# Mutating a minibinder against a ribonuclease P protein

The target was the ribonuclease P protein component from the Patescibacteria group.

Target sequence: MLPRANRLVKESEFKQVAQKARPLHSQFLILKKIPFHDNPTVFGLVISAKVSKKAVVRNQIRRRLRAILRSGLPNIASGFKVMLVVKNAMIGRNFKEIESDLNGLLKKSNLL

Starting binder: SEEEEDVMKEWFFEKVFDALEEARGGSESEEELEREADAMAQRFLEIYVQQGPEEAFRLAKEYVARIEAQ

Predicted complex (target, then binder):
Amino acid sequence: MLPRANRLVKESEFKQVAQKARPLHSQFLILKKIPFHDNPTVFGLVISAKVSKKAVVRNQIRRRLRAILRSGLPNIASGFKVMLVVKNAMIGRNFKEIESDLNGLLKKSNLL
Amino acid sequence: SEEEEDVMKEWFFEKVFDALEEARGGSESEEELEREADAMAQRFLEIYVQQGPEEAFRLAKEYVARIEAQ
């Protein structure tokens, strides 16, 4: 799990990012971000039941994404609320594929 | 909408998981906590859709309070 300081926690913040941010796409993910000046960057994940109806599968994806984000935190720009939405293409991918895809998306979005 | 429901379920998951991790993180695996959080988040989402946000938030708060009292 991410450190509490880096978790998107408020219901209104989840809705705000989902509604206001313009999406950036990778093969496996959609990234939405808005400014959160003078704060550490916070992350929320969204994994639809349409991606997988199996909780064990959705939870594995959450764990992998959180692990990649956690290890990358020292190099990630501060001052954003970030939402990552998982695409169907994520299913069946290994950790290295997910890591490469997420890091590429973070770089494209100027967070790395 | 389906997008709003996905977002709200994830918010319920985070609230429940945070409380479970605080109360049981030393004695249960992350996978066990995730399984419970996902199941409860689905239940609260169903209440949210069927009975409205106020009832869903109330029941989620009560569940979290029971966890915190452990």

Structures and binding changes alike were predicted computationally, not measured in the lab.

## 1. Asp38→Tyr + Phe57→Tyr

Mutating the binder with Asp38→Tyr + Phe57→Tyr reduced predicted binding, so the starting design remained the baseline. On helix 2, Asp38 had formed salt bridges with target Arg58 and Arg62, whereas Tyr38 hydrogen-bonded to Arg62 and Arg66. On helix 3, Tyr57 hydrogen-bonded to target Glu11, where phenylalanine had simply rested. Losing a charge beside arginines may have hurt, but neither mutation was tested alone.

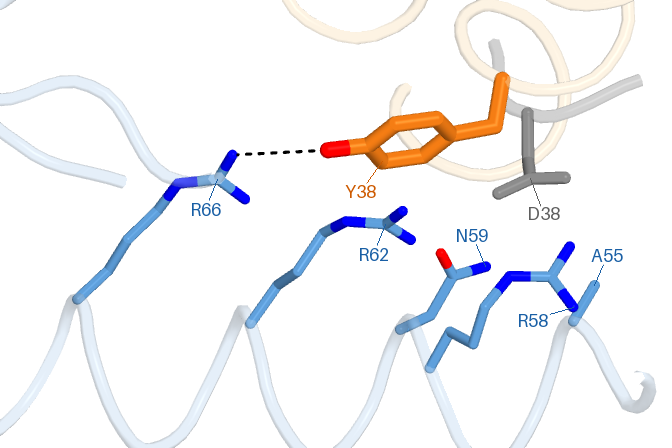
Asp38→Tyr, with the old side chain gray, the new one orange, and target residues including Arg58, Arg62 and Arg66 blue. The close-ups each come from a single predicted structure, whose polar contacts are dashed; the discussion ignores those that don't recur across predictions.

## 2. Glu2→Tyr + Glu30→Tyr

Glu2→Tyr + Glu30→Tyr left predicted binding essentially unchanged and was not kept. On helix 1, position 2 traded a salt bridge with target Lys50 for a hydrogen bond to Lys32 and contact with Met83 and Val85. Tyr30, on helix 2, settled against target Met1, while binder Glu3 lost its bridge to Lys32. Gains and losses may have canceled.

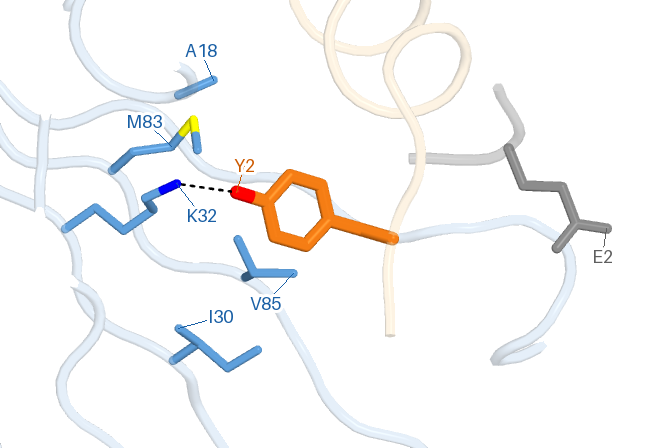
Glu2→Tyr near target Lys32, Met83 and Val85, with the old binder overlaid on the new pose.

## 3. Trp11→His + Phe13→Arg

Predicted binding improved with Trp11→His + Phe13→Arg, both on helix 1, and the pair entered the baseline. His11 preserved tryptophan's contacts with target Lys10, Glu11 and Phe14 and its hydrogen bond to the Val9 backbone, adding another to the Glu11 backbone. The compact, polar ring may suit this exposed main chain. Arg13 still lay against target Arg62, despite like charges there and at Arg66. Each mutation's share was unresolved.

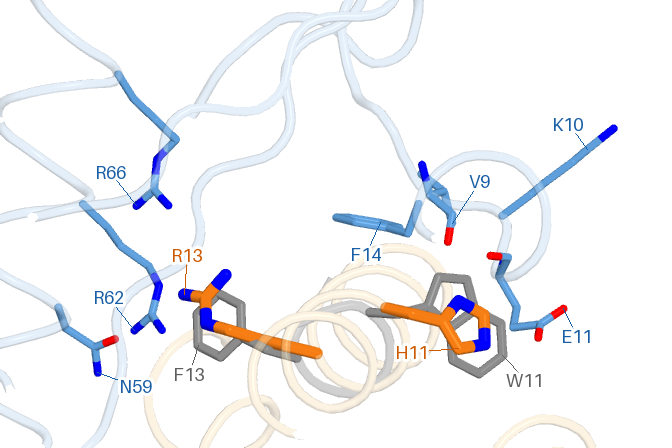
Trp11→His + Phe13→Arg with target Val9, Glu11, Phe14, Arg62 and Arg66.

## 4. Phe57→Arg

Phe57→Arg alone gave higher predicted affinity and was carried forward. Arginine maintained the packing against target Glu11 and added a salt bridge to it. That pairing apparently outweighed both the nearby positive charge of target Lys15 and a lost bridge between binder Asp18 and target Arg7.

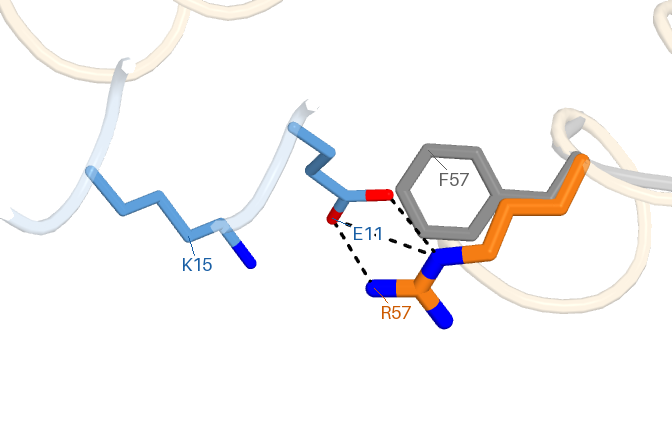
Phe57→Arg beside target Glu11 and Lys15.

## 5. His11→Trp + Glu30→Ile

His11→Trp + Glu30→Ile reduced predicted binding and was dropped. Restoring tryptophan removed the hydrogen bond to the target's Glu11 backbone. Binder Glu30 had by now been bonding to the backbone of target Met1, which isoleucine's side chain could not do. Either loss could have mattered.

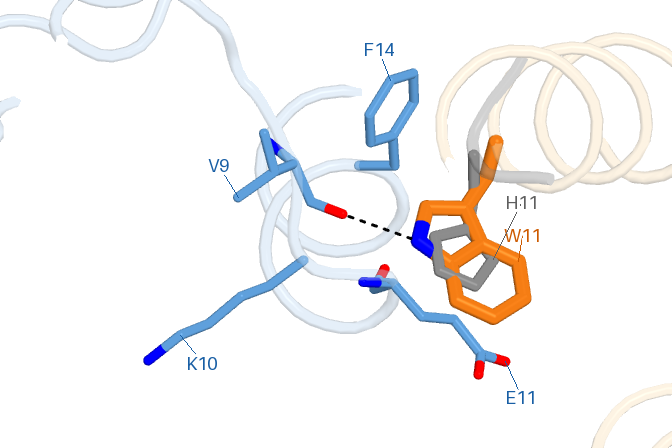
His11→Trp among target Val9, Lys10, Glu11 and Phe14.

## 6. Lys15→Arg

Lys15→Arg made no appreciable difference to predicted binding, and the baseline stood. Both side chains only grazed target Val9 from helix 1, so this conservative swap probably had little to act on.

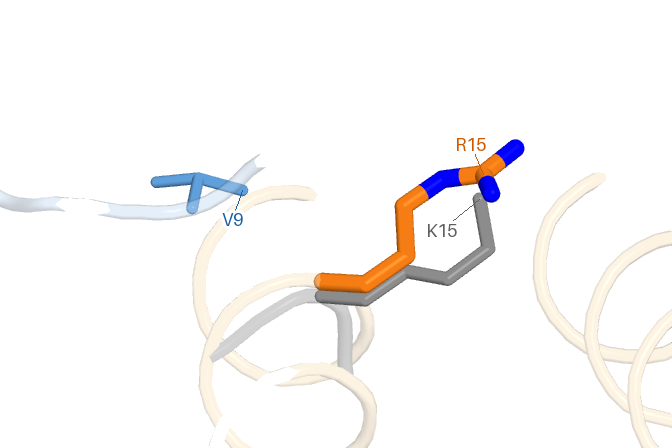
Lys15→Arg on the binder, near target Val9.

## 7. Glu2→Asp + Glu31→Asp

With Glu2→Asp + Glu31→Asp, predicted affinity stayed about level, and neither was retained. The shorter acid at position 2 still paired with target Lys50. On helix 2, Asp31 turned a marginal contact with target Arg63 into a salt bridge, without evident net benefit.

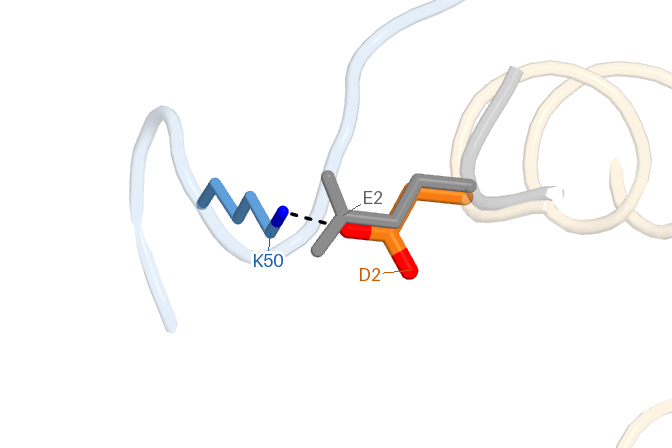
Glu2→Asp next to target Lys50.

## 8. Val7→Trp + Asp38→Ile

Val7→Trp + Asp38→Ile sharply reduced predicted binding and was discarded. The binder could not be placed reliably, leaving its new contacts unknown. Val7 had nestled against target Phe14 and Met83, where tryptophan may have been too bulky. Asp38 had been making only glancing contact, but replacing it also removed an acid near a basic surface.

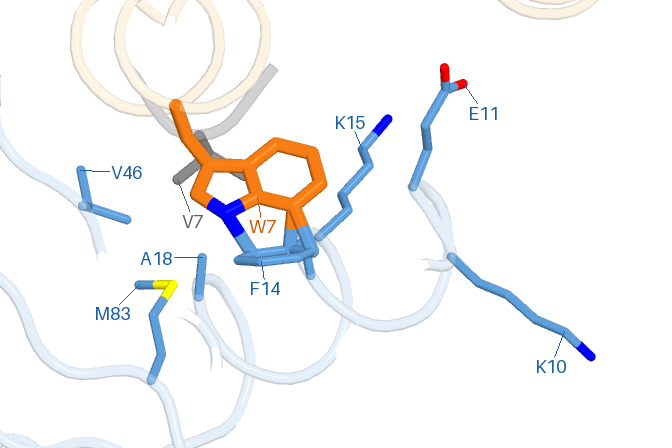
Val7→Trp with target residues including Phe14, Val46 and Met83.

## 9. Glu2→Lys

Predicted binding was about the same after Glu2→Lys, so glutamate stayed. Lysine still touched target Lys50 but could not form the salt bridge, suggesting that this pairing near the binder's tip contributed little.

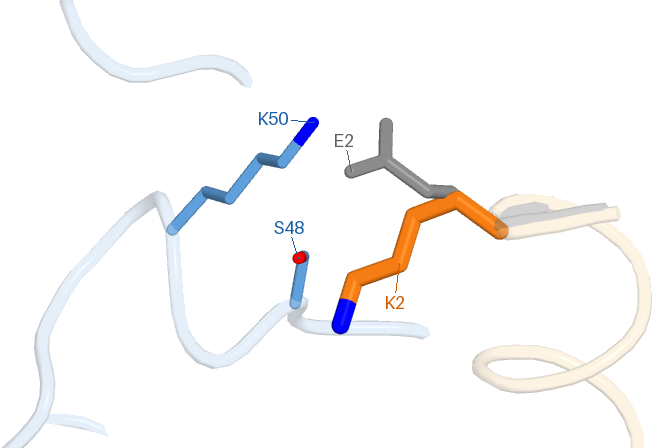
Glu2→Lys near target Ser48 and Lys50.

## 10. Glu2→Arg + Asp38→Asn

Glu2→Arg + Asp38→Asn left predicted affinity roughly unchanged, and the baseline held. Arg2 kept contact with target Lys50 without the bridge. Asn38 hydrogen-bonded to target Asn59, which aspartate had only brushed. A small neutral residue thus seemed tolerable at 38 in this background.

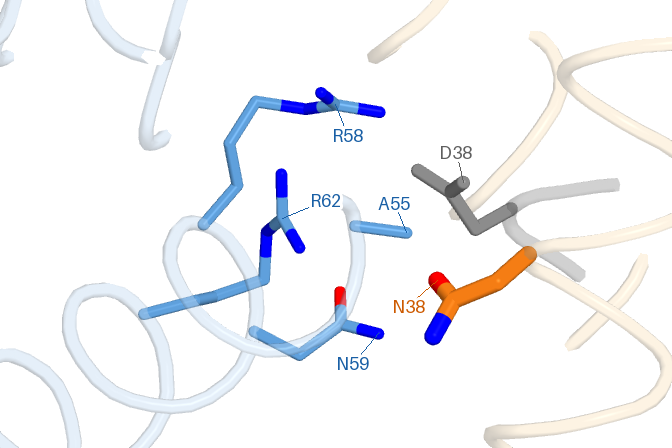
Asp38→Asn with target Ala55, Arg58, Asn59 and Arg62.

## 11. Met8→Leu + Glu21→Thr

Predicted affinity was lower with Met8→Leu + Glu21→Thr, and both helix 1 mutations were set aside. Leu8 leaned on target Glu11 as methionine had, while Thr21 gave up the salt bridge to target Arg7. Binder Glu14 and Asp18 picked up that arginine, however, so the contacts explained the decline only partly.

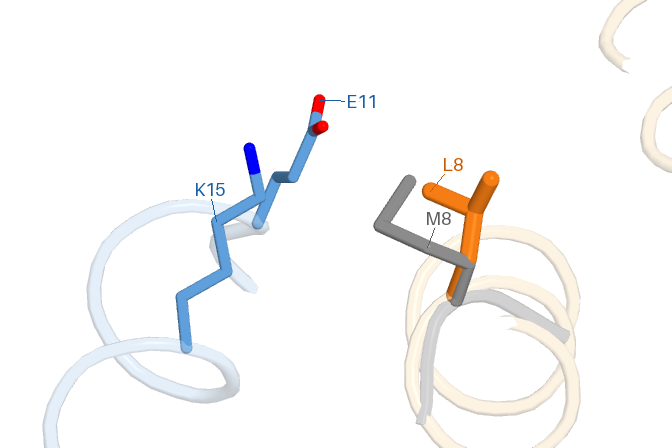
Met8→Leu beside target Glu11 and Lys15.

## 12. Glu34→Asp + Gln70→Glu

Glu34→Asp + Gln70→Glu improved predicted binding and joined the baseline. On helix 2, Asp34 retained the salt bridges to target Arg63 and Arg66, gaining packing and a backbone hydrogen bond with Asn59. Binder Glu21 and Glu30 also came to rest against target Met1 and Arg63, respectively. The shorter acid perhaps allowed a closer fit. Terminal residue 70 had no stable contact before or after, though its new charge may have helped at a distance.

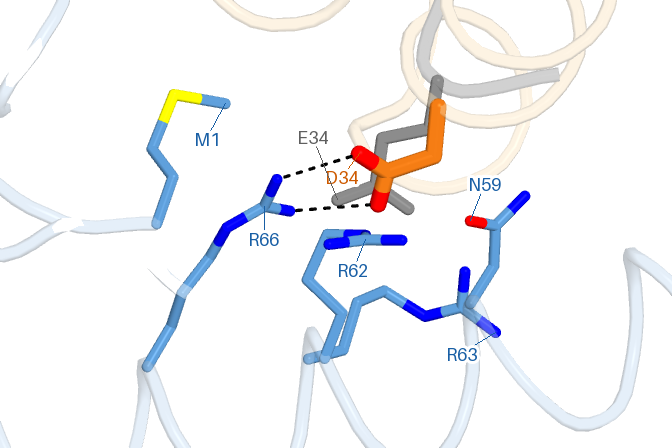
Glu34→Asp among target Asn59, Arg62, Arg63 and Arg66.

## 13. Glu10→Arg + Leu33→Arg

Glu10→Arg + Leu33→Arg gave far lower predicted affinity and was rejected. No dependable binding arrangement emerged. Glu10 had lain against target Phe14, Leu45 and Val46 while pairing with Arg62, so reversing its charge plausibly caused repulsion. Leu33 had hardly reached the target, and arginine there may have disturbed the binder's own fold.

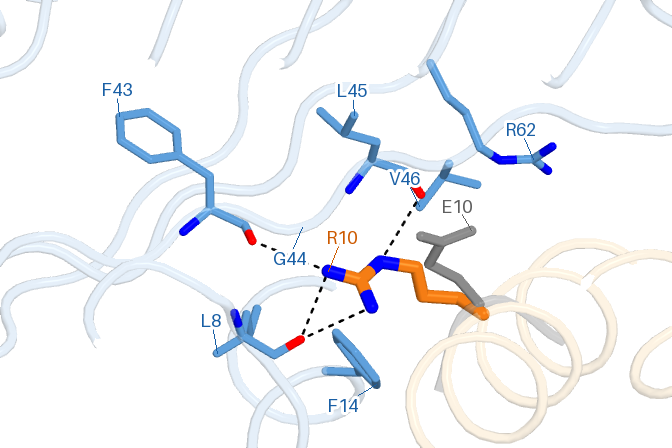
Glu10→Arg with target Phe14, Leu45, Val46 and Arg62.

## 14. Glu14→Gln + Glu22→Lys

Higher predicted affinity followed Glu14→Gln + Glu22→Lys, making this the baseline. On helix 1, position 14 stayed against target Val9 but exchanged Phe14 for Arg7, while position 22 lost its bridge to target Arg4. Binder Asp18 swapped its own Arg4 bridge for a backbone hydrogen bond, and Asp38 regained a bridge to target Arg62. Removing acids near arginines would not obviously help, so the benefit may have come from this wider rearrangement.

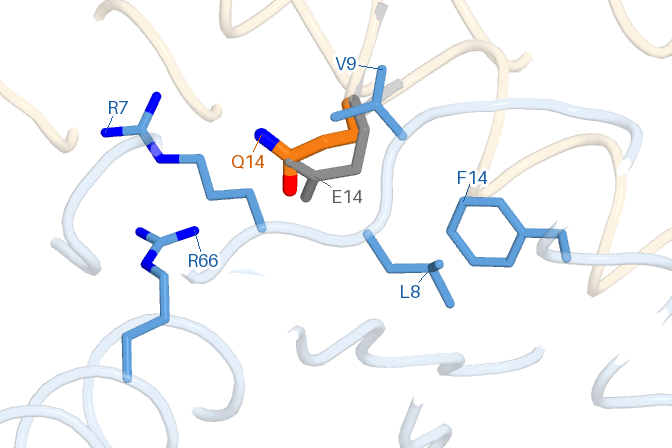
Glu14→Gln on the binder, near target Arg7, Val9 and Phe14.

## 15. Gln14→Asn + Glu30→Trp

Gln14→Asn + Glu30→Trp greatly reduced predicted binding and was not adopted. Asn14 hydrogen-bonded to the target's Leu8 backbone but let go of Arg7. Trp30 still touched target Met1, yet lacked glutamate's bond to that backbone, its contact with Arg63 and its bridge to Arg66. That polar network was a plausible loss, although this step could not separate the mutations.

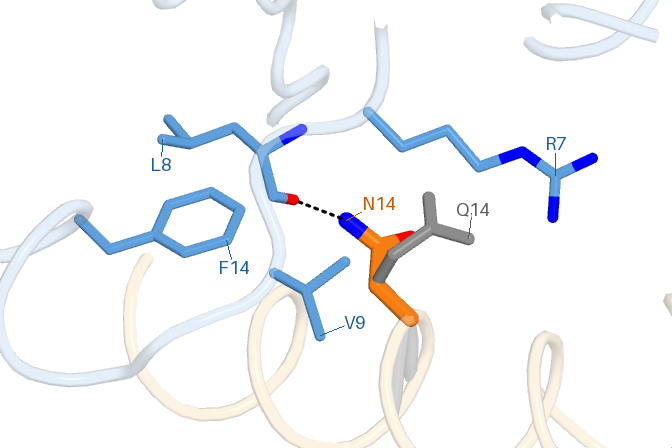
Gln14→Asn alongside target Arg7, Leu8, Val9 and Phe14.

## 16. Glu10→Tyr + Asp18→Tyr

Predicted affinity was much lower with Glu10→Tyr + Asp18→Tyr, leaving the baseline in place. Tyr10 kept glutamate's hydrophobic neighbors, reached target Gly44 and hydrogen-bonded to the Leu45 backbone, but forfeited the Arg62 bridge. Tyr18 lay against target Arg7 and Val9, without aspartate's Arg7 bridge or Arg4 hydrogen bond. Extra packing apparently could not replace the charge pairs.

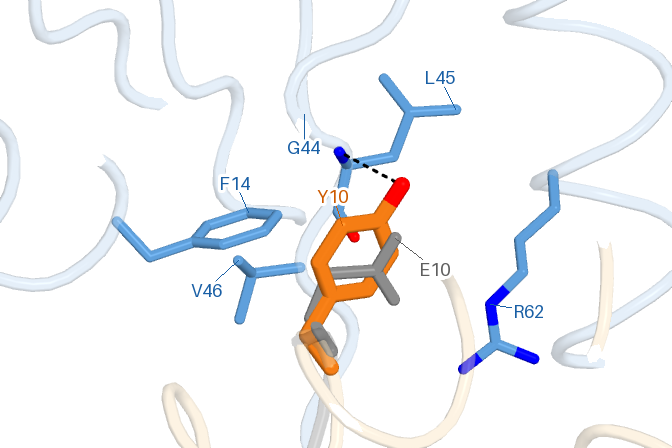
Glu10→Tyr with target Phe14, Gly44, Leu45, Val46 and Arg62.

## 17. Glu10→Phe + Glu30→Met

Glu10→Phe + Glu30→Met strongly reduced predicted binding, and neither was kept. Phe10 covered target Phe14, Gly44, Leu45 and Val46, and Met30 touched target Met1. The glutamates' bridges to Arg62 and Arg66 disappeared, as did the Met1 backbone bond, again suggesting that hydrophobic contact was a poor substitute.

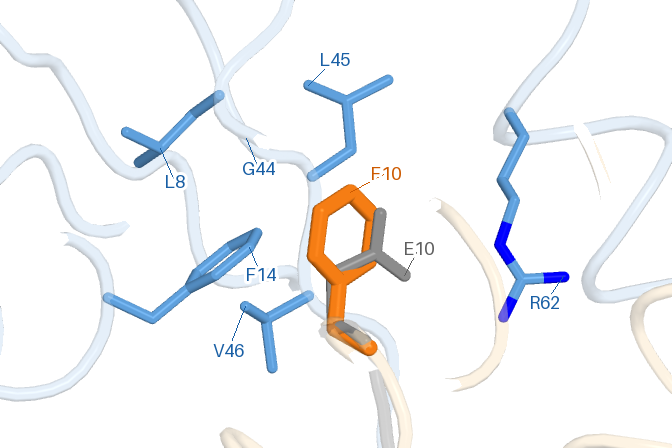
Glu10→Phe amid target Phe14, Leu45, Val46 and Arg62.

## The final design and what this target wants

The best design came from step 14, with far higher predicted affinity than the start and a confidently modeled interface. It carried Trp11→His + Phe13→Arg + Glu14→Gln + Glu22→Lys + Glu34→Asp + Phe57→Arg + Gln70→Glu.

Final binder: SEEEEDVMKEHFRQKVFDALEKARGGSESEEELDREADAMAQRFLEIYVQQGPEEARRLAKEYVARIEAE

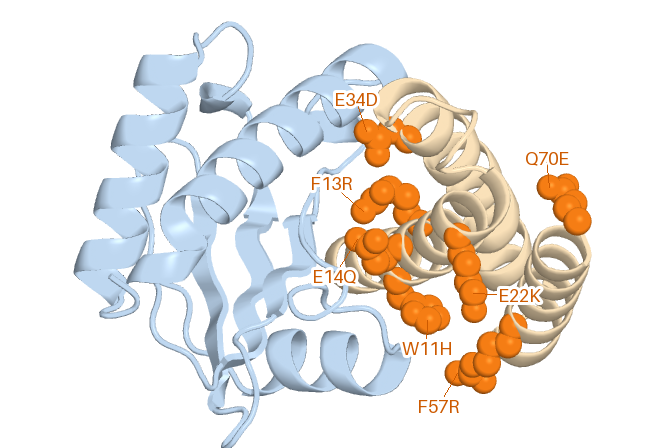
The final complex, with the target pale blue, the binder pale orange and mutated side chains as orange spheres.

The predictions favored well-placed acids facing the target's arginines: binder Glu10 at Arg62, Asp18 and Glu21 around Arg4 and Arg7, Glu30 and Asp34 around Arg63 and Arg66, and Asp38 at Arg58 and Arg62. Around target Val9 through Phe14, they favored a small hydrophobic residue at binder position 7, histidine at 11 to bond with the backbone, and glutamine at 14. These preferences were inferred from paired mutations. Only Arg57, opposite target Glu11, was shown to improve predicted binding alone.

Binder position 2 tolerated either charge, and 15 accepted lysine or arginine. The predictions argued against variants with a bulky ring at 7, threonine at 21, or aromatic or hydrophobic residues in place of acids engaged with arginines. Above all, they favored keeping Glu10: every variant without it had far lower predicted affinity.